Mutating a minibinder against a bacterial ArsR-type protein

Target, an HTH arsR-type domain-containing protein: MRAFDVLGDPVRRRILELLAEGERTSGAVTEVITAEFGISQPAVSQHLRVLRDTGFATVRAEGTRRLYAVDAAPLREVDAWLDRFRTR

Starting minibinder: MSFPKLNKEEKEEAIEILNEVKQKILKFWDEIKAEAEKLGDEKGYAKAYLKIFSLMMKVLKAIEEIKNQ

Here is the predicted structure of the unmutated complex.
């Protein structure tokens, strides 16, 4: 299930939490994530690429800056994933 | 919190409790999801989905760690 594969990574979950608080540049995301997880800047960039390619994050241009935002629509796949654990 | 090494009976009891927690999480989600939809707040909605996913993942991980002891 696509949502589980994307959201199963704690780094990607944290990135989406940051973006849910407001739009941010890749640099702003990178600063927080490298400090919290101790991973490299290229690693954060790869997570952002995965989030963008799977639709969980969107990017828009604002002048010379690129602003990332969370897209809540694919997060609704969590409902389908949660249904697997329901009992009758 | 880490789980100490458990005997067979303690493992079964712990897993049963965690399965009950799973069901309580699902009931809670059903209630807050209905309220979140009424508010129409996309950012709050995203936060709620991320929180509920993380909570369920923690419970599932705890169950797997006990099983793999």
């Amino acid at each position: 299930m696509r949502a589980f594969d994307v959201l199963g990574d704690p780094v990607r979950r944290r990135i989406l939490e940051l973006l849910a608080e407001g739009e941010r540049t890749s640099g702003a995301v990178t600063e927080v994530i490298t400090a919290e997880f101790g991973i490299s800047q290229p690693a954060v960039s790869q997570h952002l690429r995965v989030l963008r390619d799977t639709g969980f994050a969107t990017v828009r241009a604002e002048g010379t800056r690129r602003l990332y935002a969370v897209d809540a629509a694919p997060l609704r796949e969590v409902d389908a994933w949660l249904d697997r654990f329901r009992t009758r | 919190m880490s789980f100490p090494k458990l005997n067979k009976e303690e493992k079964e009891e712990a897993i049963e409790i965690l399965n009950e927690v799973k069901q309580k999480i699902l009931k809670f989600w059903d209630e807050i999801k209905a309220e979140a939809e009424k508010l129409g707040d996309e950012k709050g909605y995203a936060k709620a989905y991320l929180k509920i996913f993380s909570l369920m993942m923690k419970v599932l991980k705890a169950i797997e760690e006990i099983k793999n002891q």

The structures and outcomes here were computed, not measured, and real binding may differ.

Round 1. The binder received Y49H, M57S and L60V. Tyr49 had touched the target's Leu75, Arg76 and Val78 and hydrogen-bonded to Asp79; Met57 had touched its Phe4 and Trp81, and Leu60 its Trp81 and Phe85. This binder was predicted to underperform the starting design, which remained the current lead. His49 kept the hydrogen bond but lost Arg76, Ser57 only grazed Trp81, and Val60 reached only Phe85. Together, the smaller side chains probably covered too little hydrophobic surface.

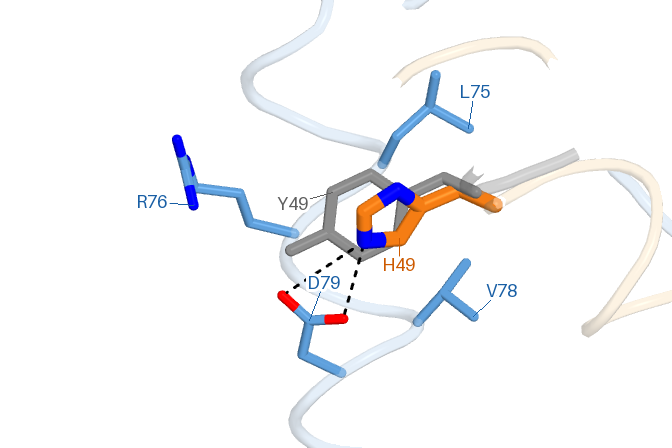
Y49H beside target Leu75, Arg76, Val78 and Asp79, with the old side chain gray, the new one orange and target residues blue. Only one of the repeated predictions is pictured each time, with dashes for its possible hydrogen bonds; the discussion ignores those that don't recur across predictions.

Round 2. Next came E13F, K22A and Y49K. The binder's Glu13 had no steady contact, Lys22 lay against target Phe85, and Tyr49 sat as before. With these mutations, the binder was expected to bind far worse, and no reliable complex emerged. A flexible lysine may have replaced the ring poorly, though any of the three could have contributed.

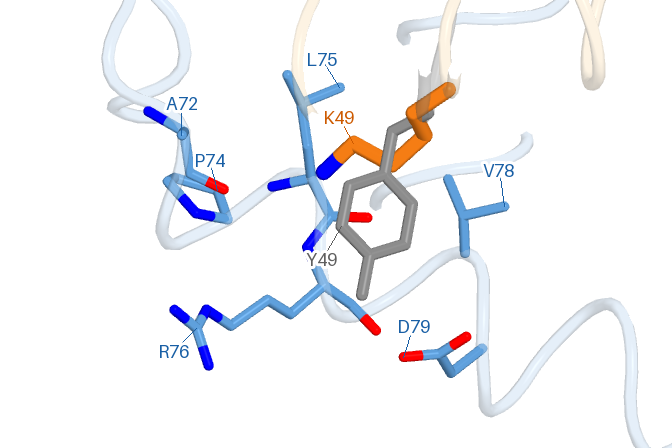
Y49K overlaid on the earlier pose, near target Leu75, Arg76, Val78 and Asp79.

Round 3. Q23N, W29R and D30P altered the binder's first helix. Gln23 had hydrogen-bonded to the backbone of target Phe85 and touched Thr87, Trp29 had hydrogen-bonded to Asp79 and touched Leu82, and Asp30 had formed a salt bridge with Arg86. Predicted binding trailed the lead's badly. The variant could not be placed with confidence; three polar links were at risk, and proline may have disrupted the helix.

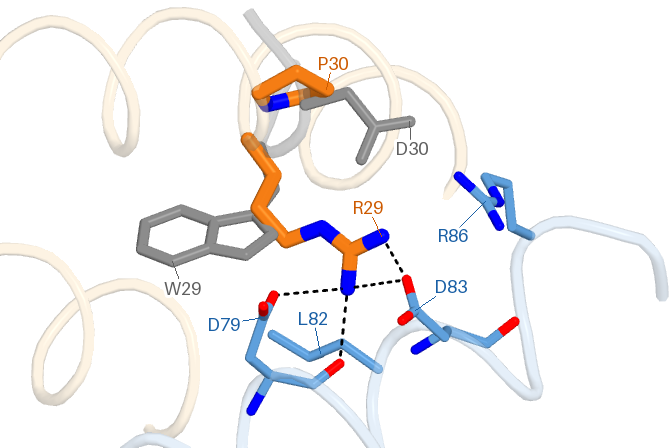
W29R and D30P with target Asp79, Leu82, Asp83 and Arg86.

Round 4. K47D reversed a charge on the binder's second helix, where Lys47 had rested against target Ala20 and Glu21. Judged against the lead, the variant's modelled hold was firmer, and it became the current lead. Asp47 hardly reached Ala20, so the contacts did not explain the gain.

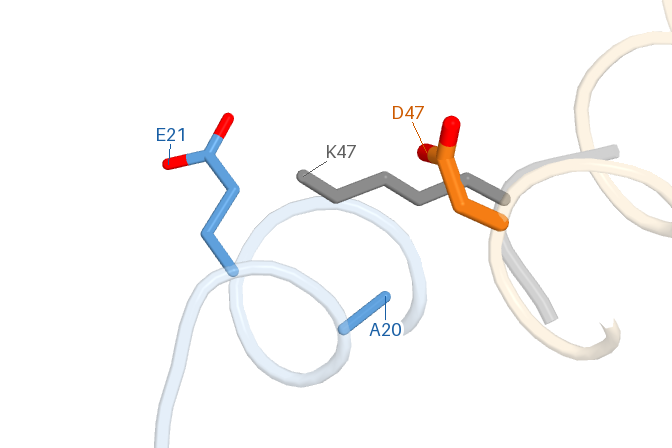
K47D beside target Ala20 and Glu21.

Round 5. K22L joined Y49H and L60V. The original side chains had met the target at Phe85, at Leu75 through Asp79, and at Trp81 and Phe85, respectively. The computed effect on binding was strongly unfavorable. With no dependable pose to inspect, the cause could not be assigned to one mutation.

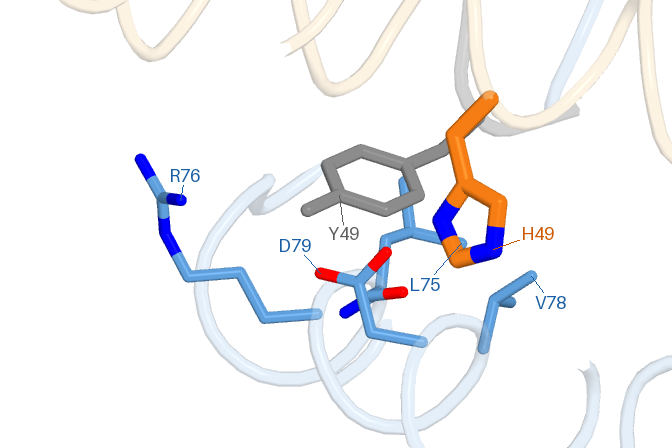
Y49H overlaid on the earlier pose, near target Leu75, Arg76, Val78 and Asp79.

Round 6. W29F and A46V accompanied Y49H. Trp29 had engaged target Asp79 and Leu82, Ala46 had touched Val70 and Ala72, and Tyr49 still bridged Leu75 through Asp79. This binder was predicted to outbind the lead, and all three mutations were carried forward. Phe29 kept only Leu82, while His49 kept Leu75, Val78 and the Asp79 hydrogen bond. Val46 reached Ala20, Val70 and Leu75, and the binder's Tyr45 gained Ala72 and Leu75, although its Leu50 and Phe53 shed some contacts. Fuller packing around target Leu75 plausibly helped, but no mutation was isolated.

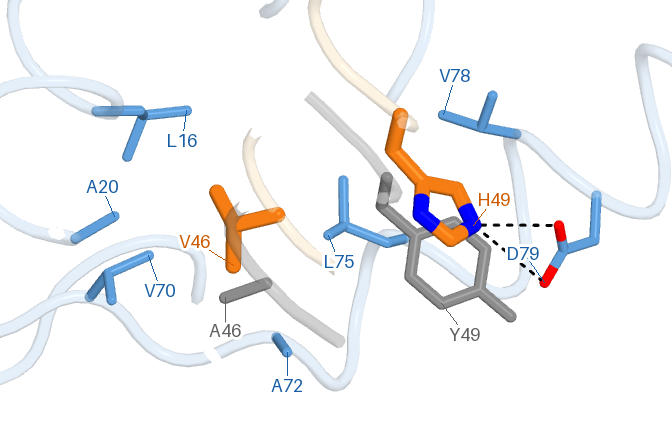
Y49H and A46V among target Ala20, Val70, Leu75, Val78 and Asp79.

Round 7. The mutations were L26F, K33G and V46P. Leu26 had nestled against target Leu82, Phe85 and Arg86, Lys33 had paired with Asp79, and Val46 had filled the patch around Val70. With these changes, the binder was expected to bind much worse. No convincing pose was found, perhaps because glycine and proline each weakened a helix while the salt bridge was removed.

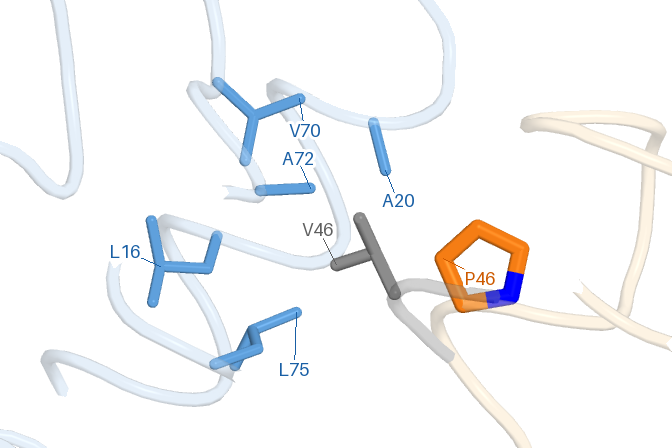
V46P overlaid on the earlier pose, near target Ala20, Val70 and Leu75.

Round 8. L60V was tested alone, shortening a leucine that touched target Trp81 and Phe85. Predicted binding resembled that of the lead, which was retained. Val60 kept only Phe85, which the binder's Lys22 now also touched. The Trp81 contact from this position seemed dispensable, suggesting that the loss in round 1 owed more to its other mutations.

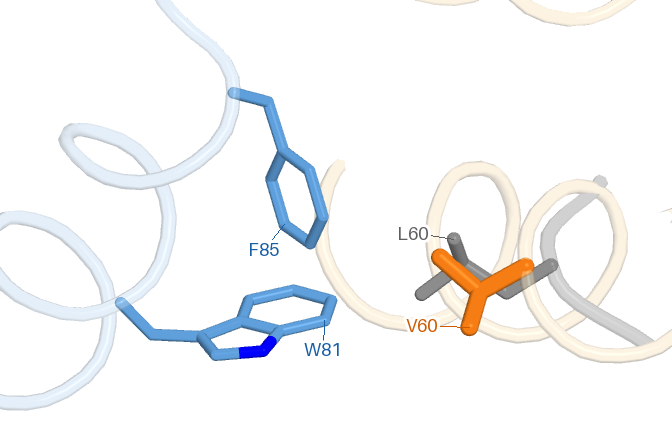
L60V beside target Trp81 and Phe85.

Round 9. S54E replaced a binder serine that just brushed target Arg13. Against the lead, the modelled hold was neither firmer nor looser, so the serine stayed. Glu54 also only skimmed Arg13. Opposite charges were nearby, but no salt bridge formed, which probably explained the lack of benefit.

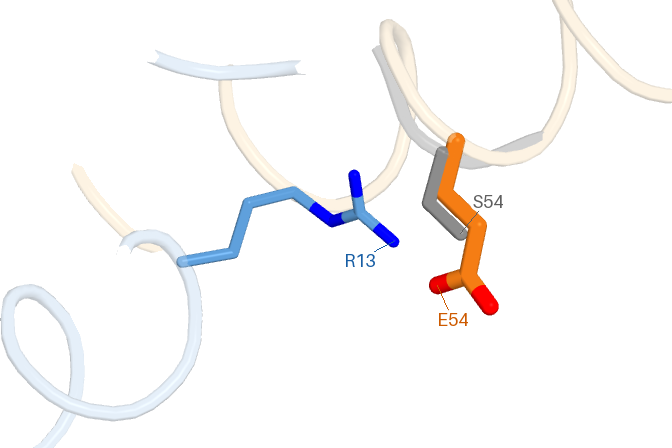
S54E near target Arg13.

Round 10. Y45H changed the binder tyrosine lying against target Ala72 and Leu75. Its computed effect on binding was unfavorable. His45 lost Ala72 and scarcely met Leu75, suggesting that this nonpolar patch needed the reach of the larger ring.

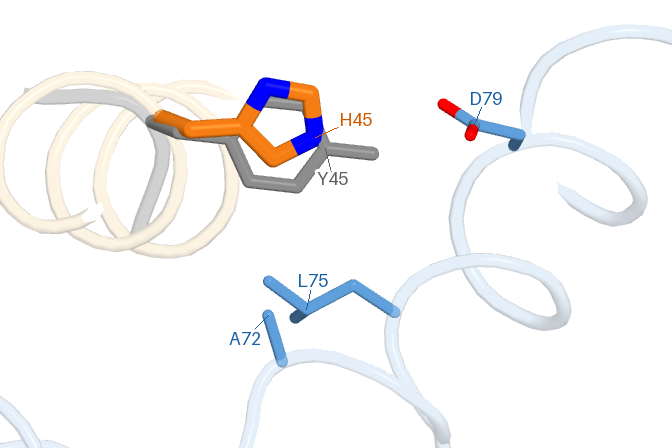
Y45H with target Ala72, Leu75 and Asp79.

Round 11. L50D replaced the binder leucine packed against target Leu16 and Glu17. The resulting binder was predicted to underperform the lead by a wide margin, with no trustworthy pose. Aspartate probably gave up hydrophobic packing while pressing a negative charge toward Glu17.

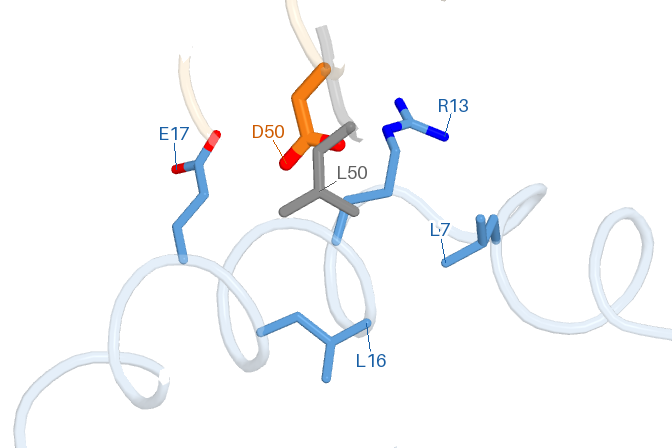
L50D overlaid on the earlier pose, near target Leu7, Arg13, Leu16 and Glu17.

Round 12. D30N, V46T and H49S came together. Asp30 had paired with target Arg86, Val46 had touched Ala20, Val70 and Leu75, and His49 had engaged Leu75, Val78 and Asp79. Once these were made, the binder was expected to bind far worse. Its placement was uncertain, but losing a charge, adding a hydroxyl to a nonpolar patch and removing a ring could all have mattered.

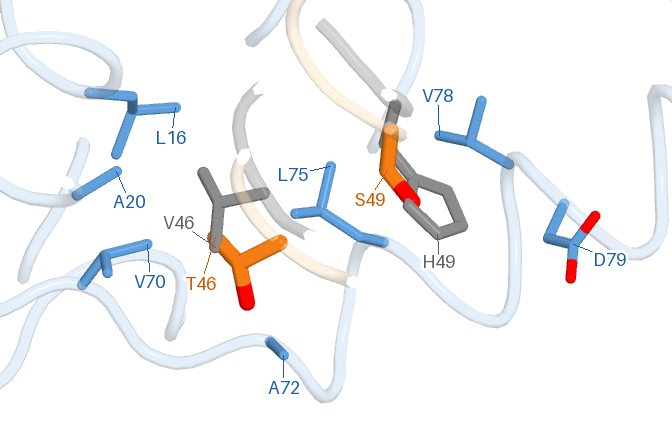
V46T and H49S among target Ala20, Val70, Leu75, Val78 and Asp79.

Round 13. The binder received L26R, K33L and L50V. Leu26 had touched target Leu82, Phe85 and Arg86, Lys33 had paired with Asp79, and Leu50 had met Leu16 and Glu17. Predicted binding fell far behind the lead's. Arg26 kept those neighbors and formed a salt bridge with Asp83, but brought its charge close to Arg86. Leu33 could not pair with Asp79, and Val50 traded Leu16 for Arg13. The binder's Gln23 lost its hydrogen bond, and its Phe29 and Met56 left target Leu82. These losses apparently outweighed the new contacts.

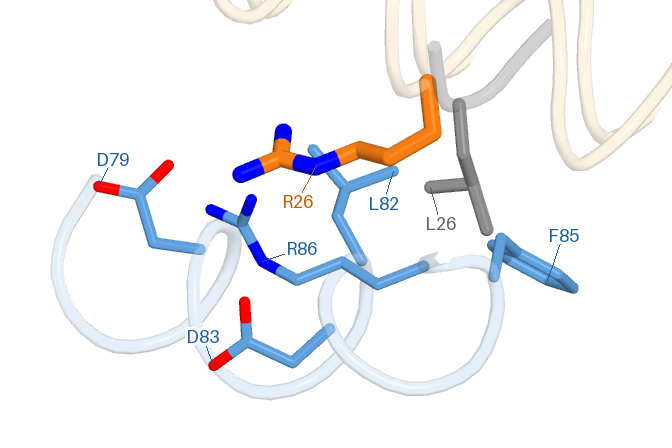
L26R among target Asp79, Leu82, Asp83, Phe85 and Arg86.

Round 14. D30N alone neutralized the binder aspartate paired with target Arg86. Compared with the lead, the variant's modelled hold was looser. Asn30 still hydrogen-bonded to Arg86, but the binder's Leu26 lost touch with that arginine and its Lys33 now lay close to it. The negative charge had probably both secured Arg86 and buffered the neighboring positive charges.

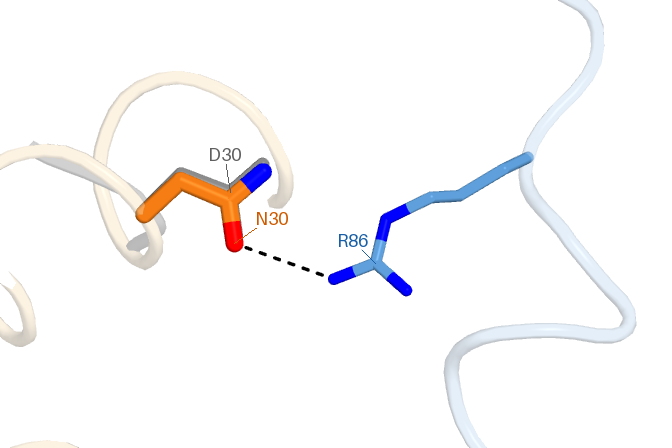
D30N beside target Arg86.

Round 15. H49Y, F53W and M56F enlarged three binder side chains. His49 had engaged target Leu75, Val78 and Asp79; Phe53 had touched Phe4, Leu7, Gly8 and Trp81; and Met56 had touched Trp81, Leu82 and Phe85. The computed effect was sharply unfavorable. Trp53 lost Gly8 but gained Val78, Leu82 and a hydrogen bond to the Leu7 backbone. Tyr49 made no hydrogen bond to Asp79, and Phe56 lost Trp81. The binder's Asp30 and Glu42 also approached target Asp79 and Asp71, respectively. Since Tyr49 had fitted earlier designs, the combined bulk may have shifted the binder.

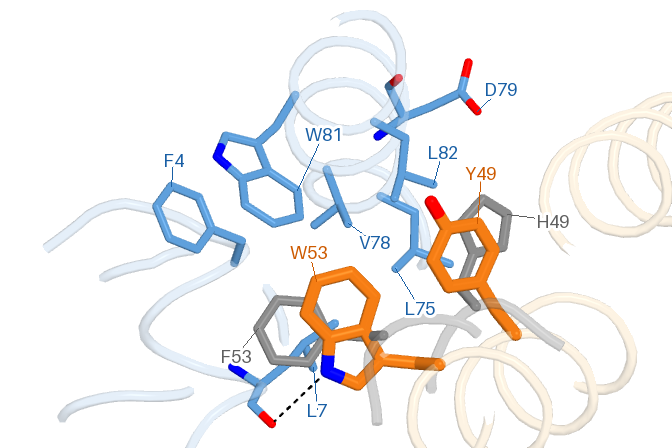
F53W and H49Y among target Phe4, Leu7, Val78, Asp79, Trp81 and Leu82.

Round 16. F29I, V46Y and L50Q followed. Phe29 had rested on target Leu82, Val46 on Ala20, Val70 and Leu75, and Leu50 on Leu16 and Glu17. This binder was predicted to underperform the lead severely, and no credible complex emerged. Tyrosine may have crowded the space valine filled, and glutamine may have been too polar, though neither was tested alone.

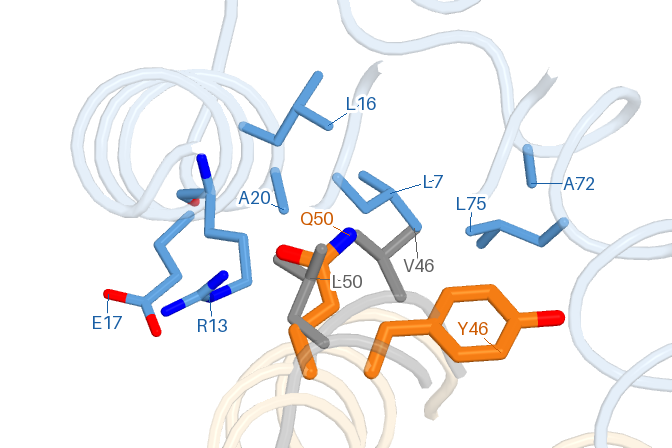
V46Y and L50Q overlaid on the earlier pose, near target Leu16, Glu17, Ala20 and Leu75.

Round 17. The mutations were L6M, F29H and I52T. The binder's Leu6, in a loop, made no steady contact, while Phe29 and Ile52 both touched target Leu82. With these changes, the binder was expected to bind better, and it became the current lead. Met6 stayed out of the interface, Thr52 kept Leu82, and Lys22 regained Phe85. His29 touched Leu82 and restored the Asp79 hydrogen bond once made by tryptophan. That bond offered a plausible explanation, although the three mutations were never separated.

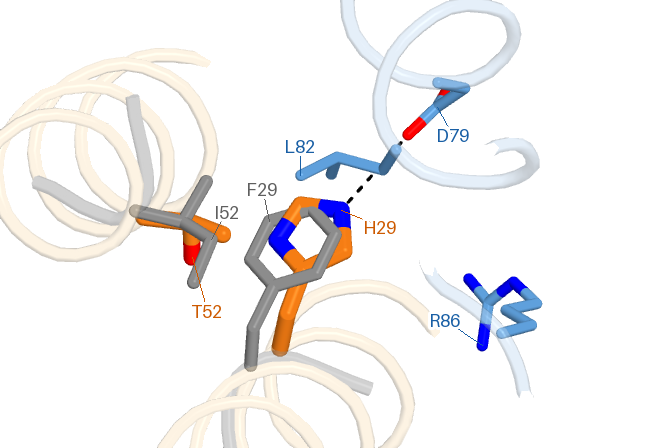
F29H and I52T with target Asp79, Leu82 and Arg86.

Round 18. L60V was applied to the new lead, whose Leu60 touched target Trp81 and Phe85. Predicted binding again resembled the lead's, and leucine was kept. Val60 touched only Phe85, and the binder's Gln23 lost Thr87; both lost contacts seemed to matter little.

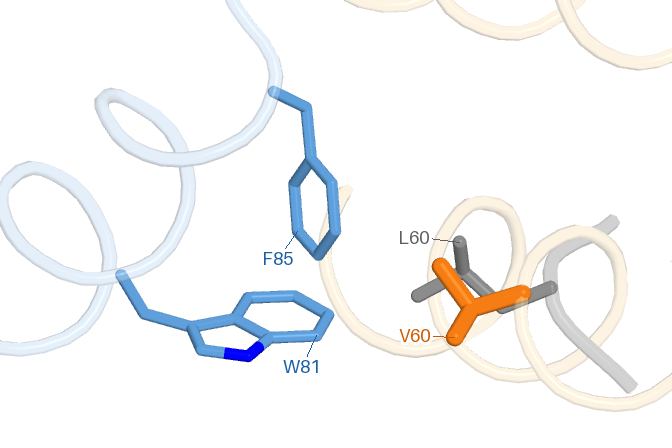
L60V next to target Trp81 and Phe85.

The best design came from round 17 and carried L6M, W29H, A46V, K47D, Y49H and I52T. Its interface was confidently modelled, and its predicted binding far surpassed that of the start.

Final sequence: MSFPKMNKEEKEEAIEILNEVKQKILKFHDEIKAEAEKLGDEKGYVDAHLKTFSLMMKVLKAIEEIKNQ

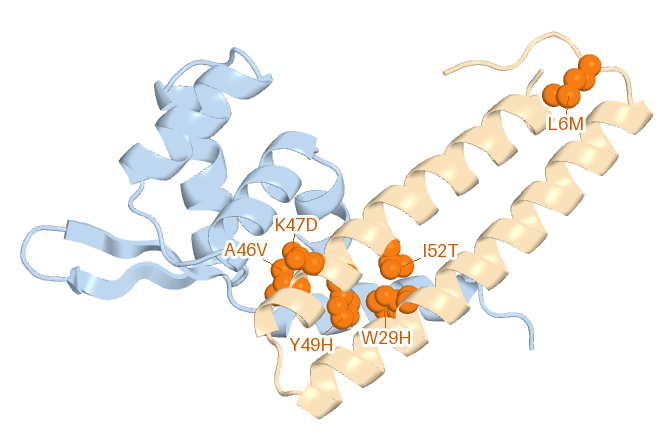
The final complex, with the target pale blue, the binder pale orange and side chains that differ from the start as orange spheres.

For this target, the predictions favored a closely fitted hydrophobic core. The binder's Phe53, Met56 and Met57 covered the surface formed by target Phe4, Leu7, Trp81, Leu82 and Phe85, with binder Leu26 alongside and Leu50 against target Leu16. The binder's Tyr45 and compact Val46 covered the patch around target Leu75. Binder position 60 accepted leucine or valine, and position 54 serine or glutamate.

Around that core, they favored matched polar partners: rings able to donate hydrogen bonds at binder positions 29 and 49, plus Lys33, for target Asp79, and a negative charge at position 30 for target Arg86. Binder Gln23 held the target's Phe85 backbone, and aspartate was preferred to lysine at position 47 for unexplained reasons.

The clearest changes to avoid were aspartate at position 50, histidine at 45 and a neutral amide at 30. With less certainty, because they came in combinations, the predictions also disfavored proline or glycine in the helices, arginine at 26, and several enlarged core side chains at once.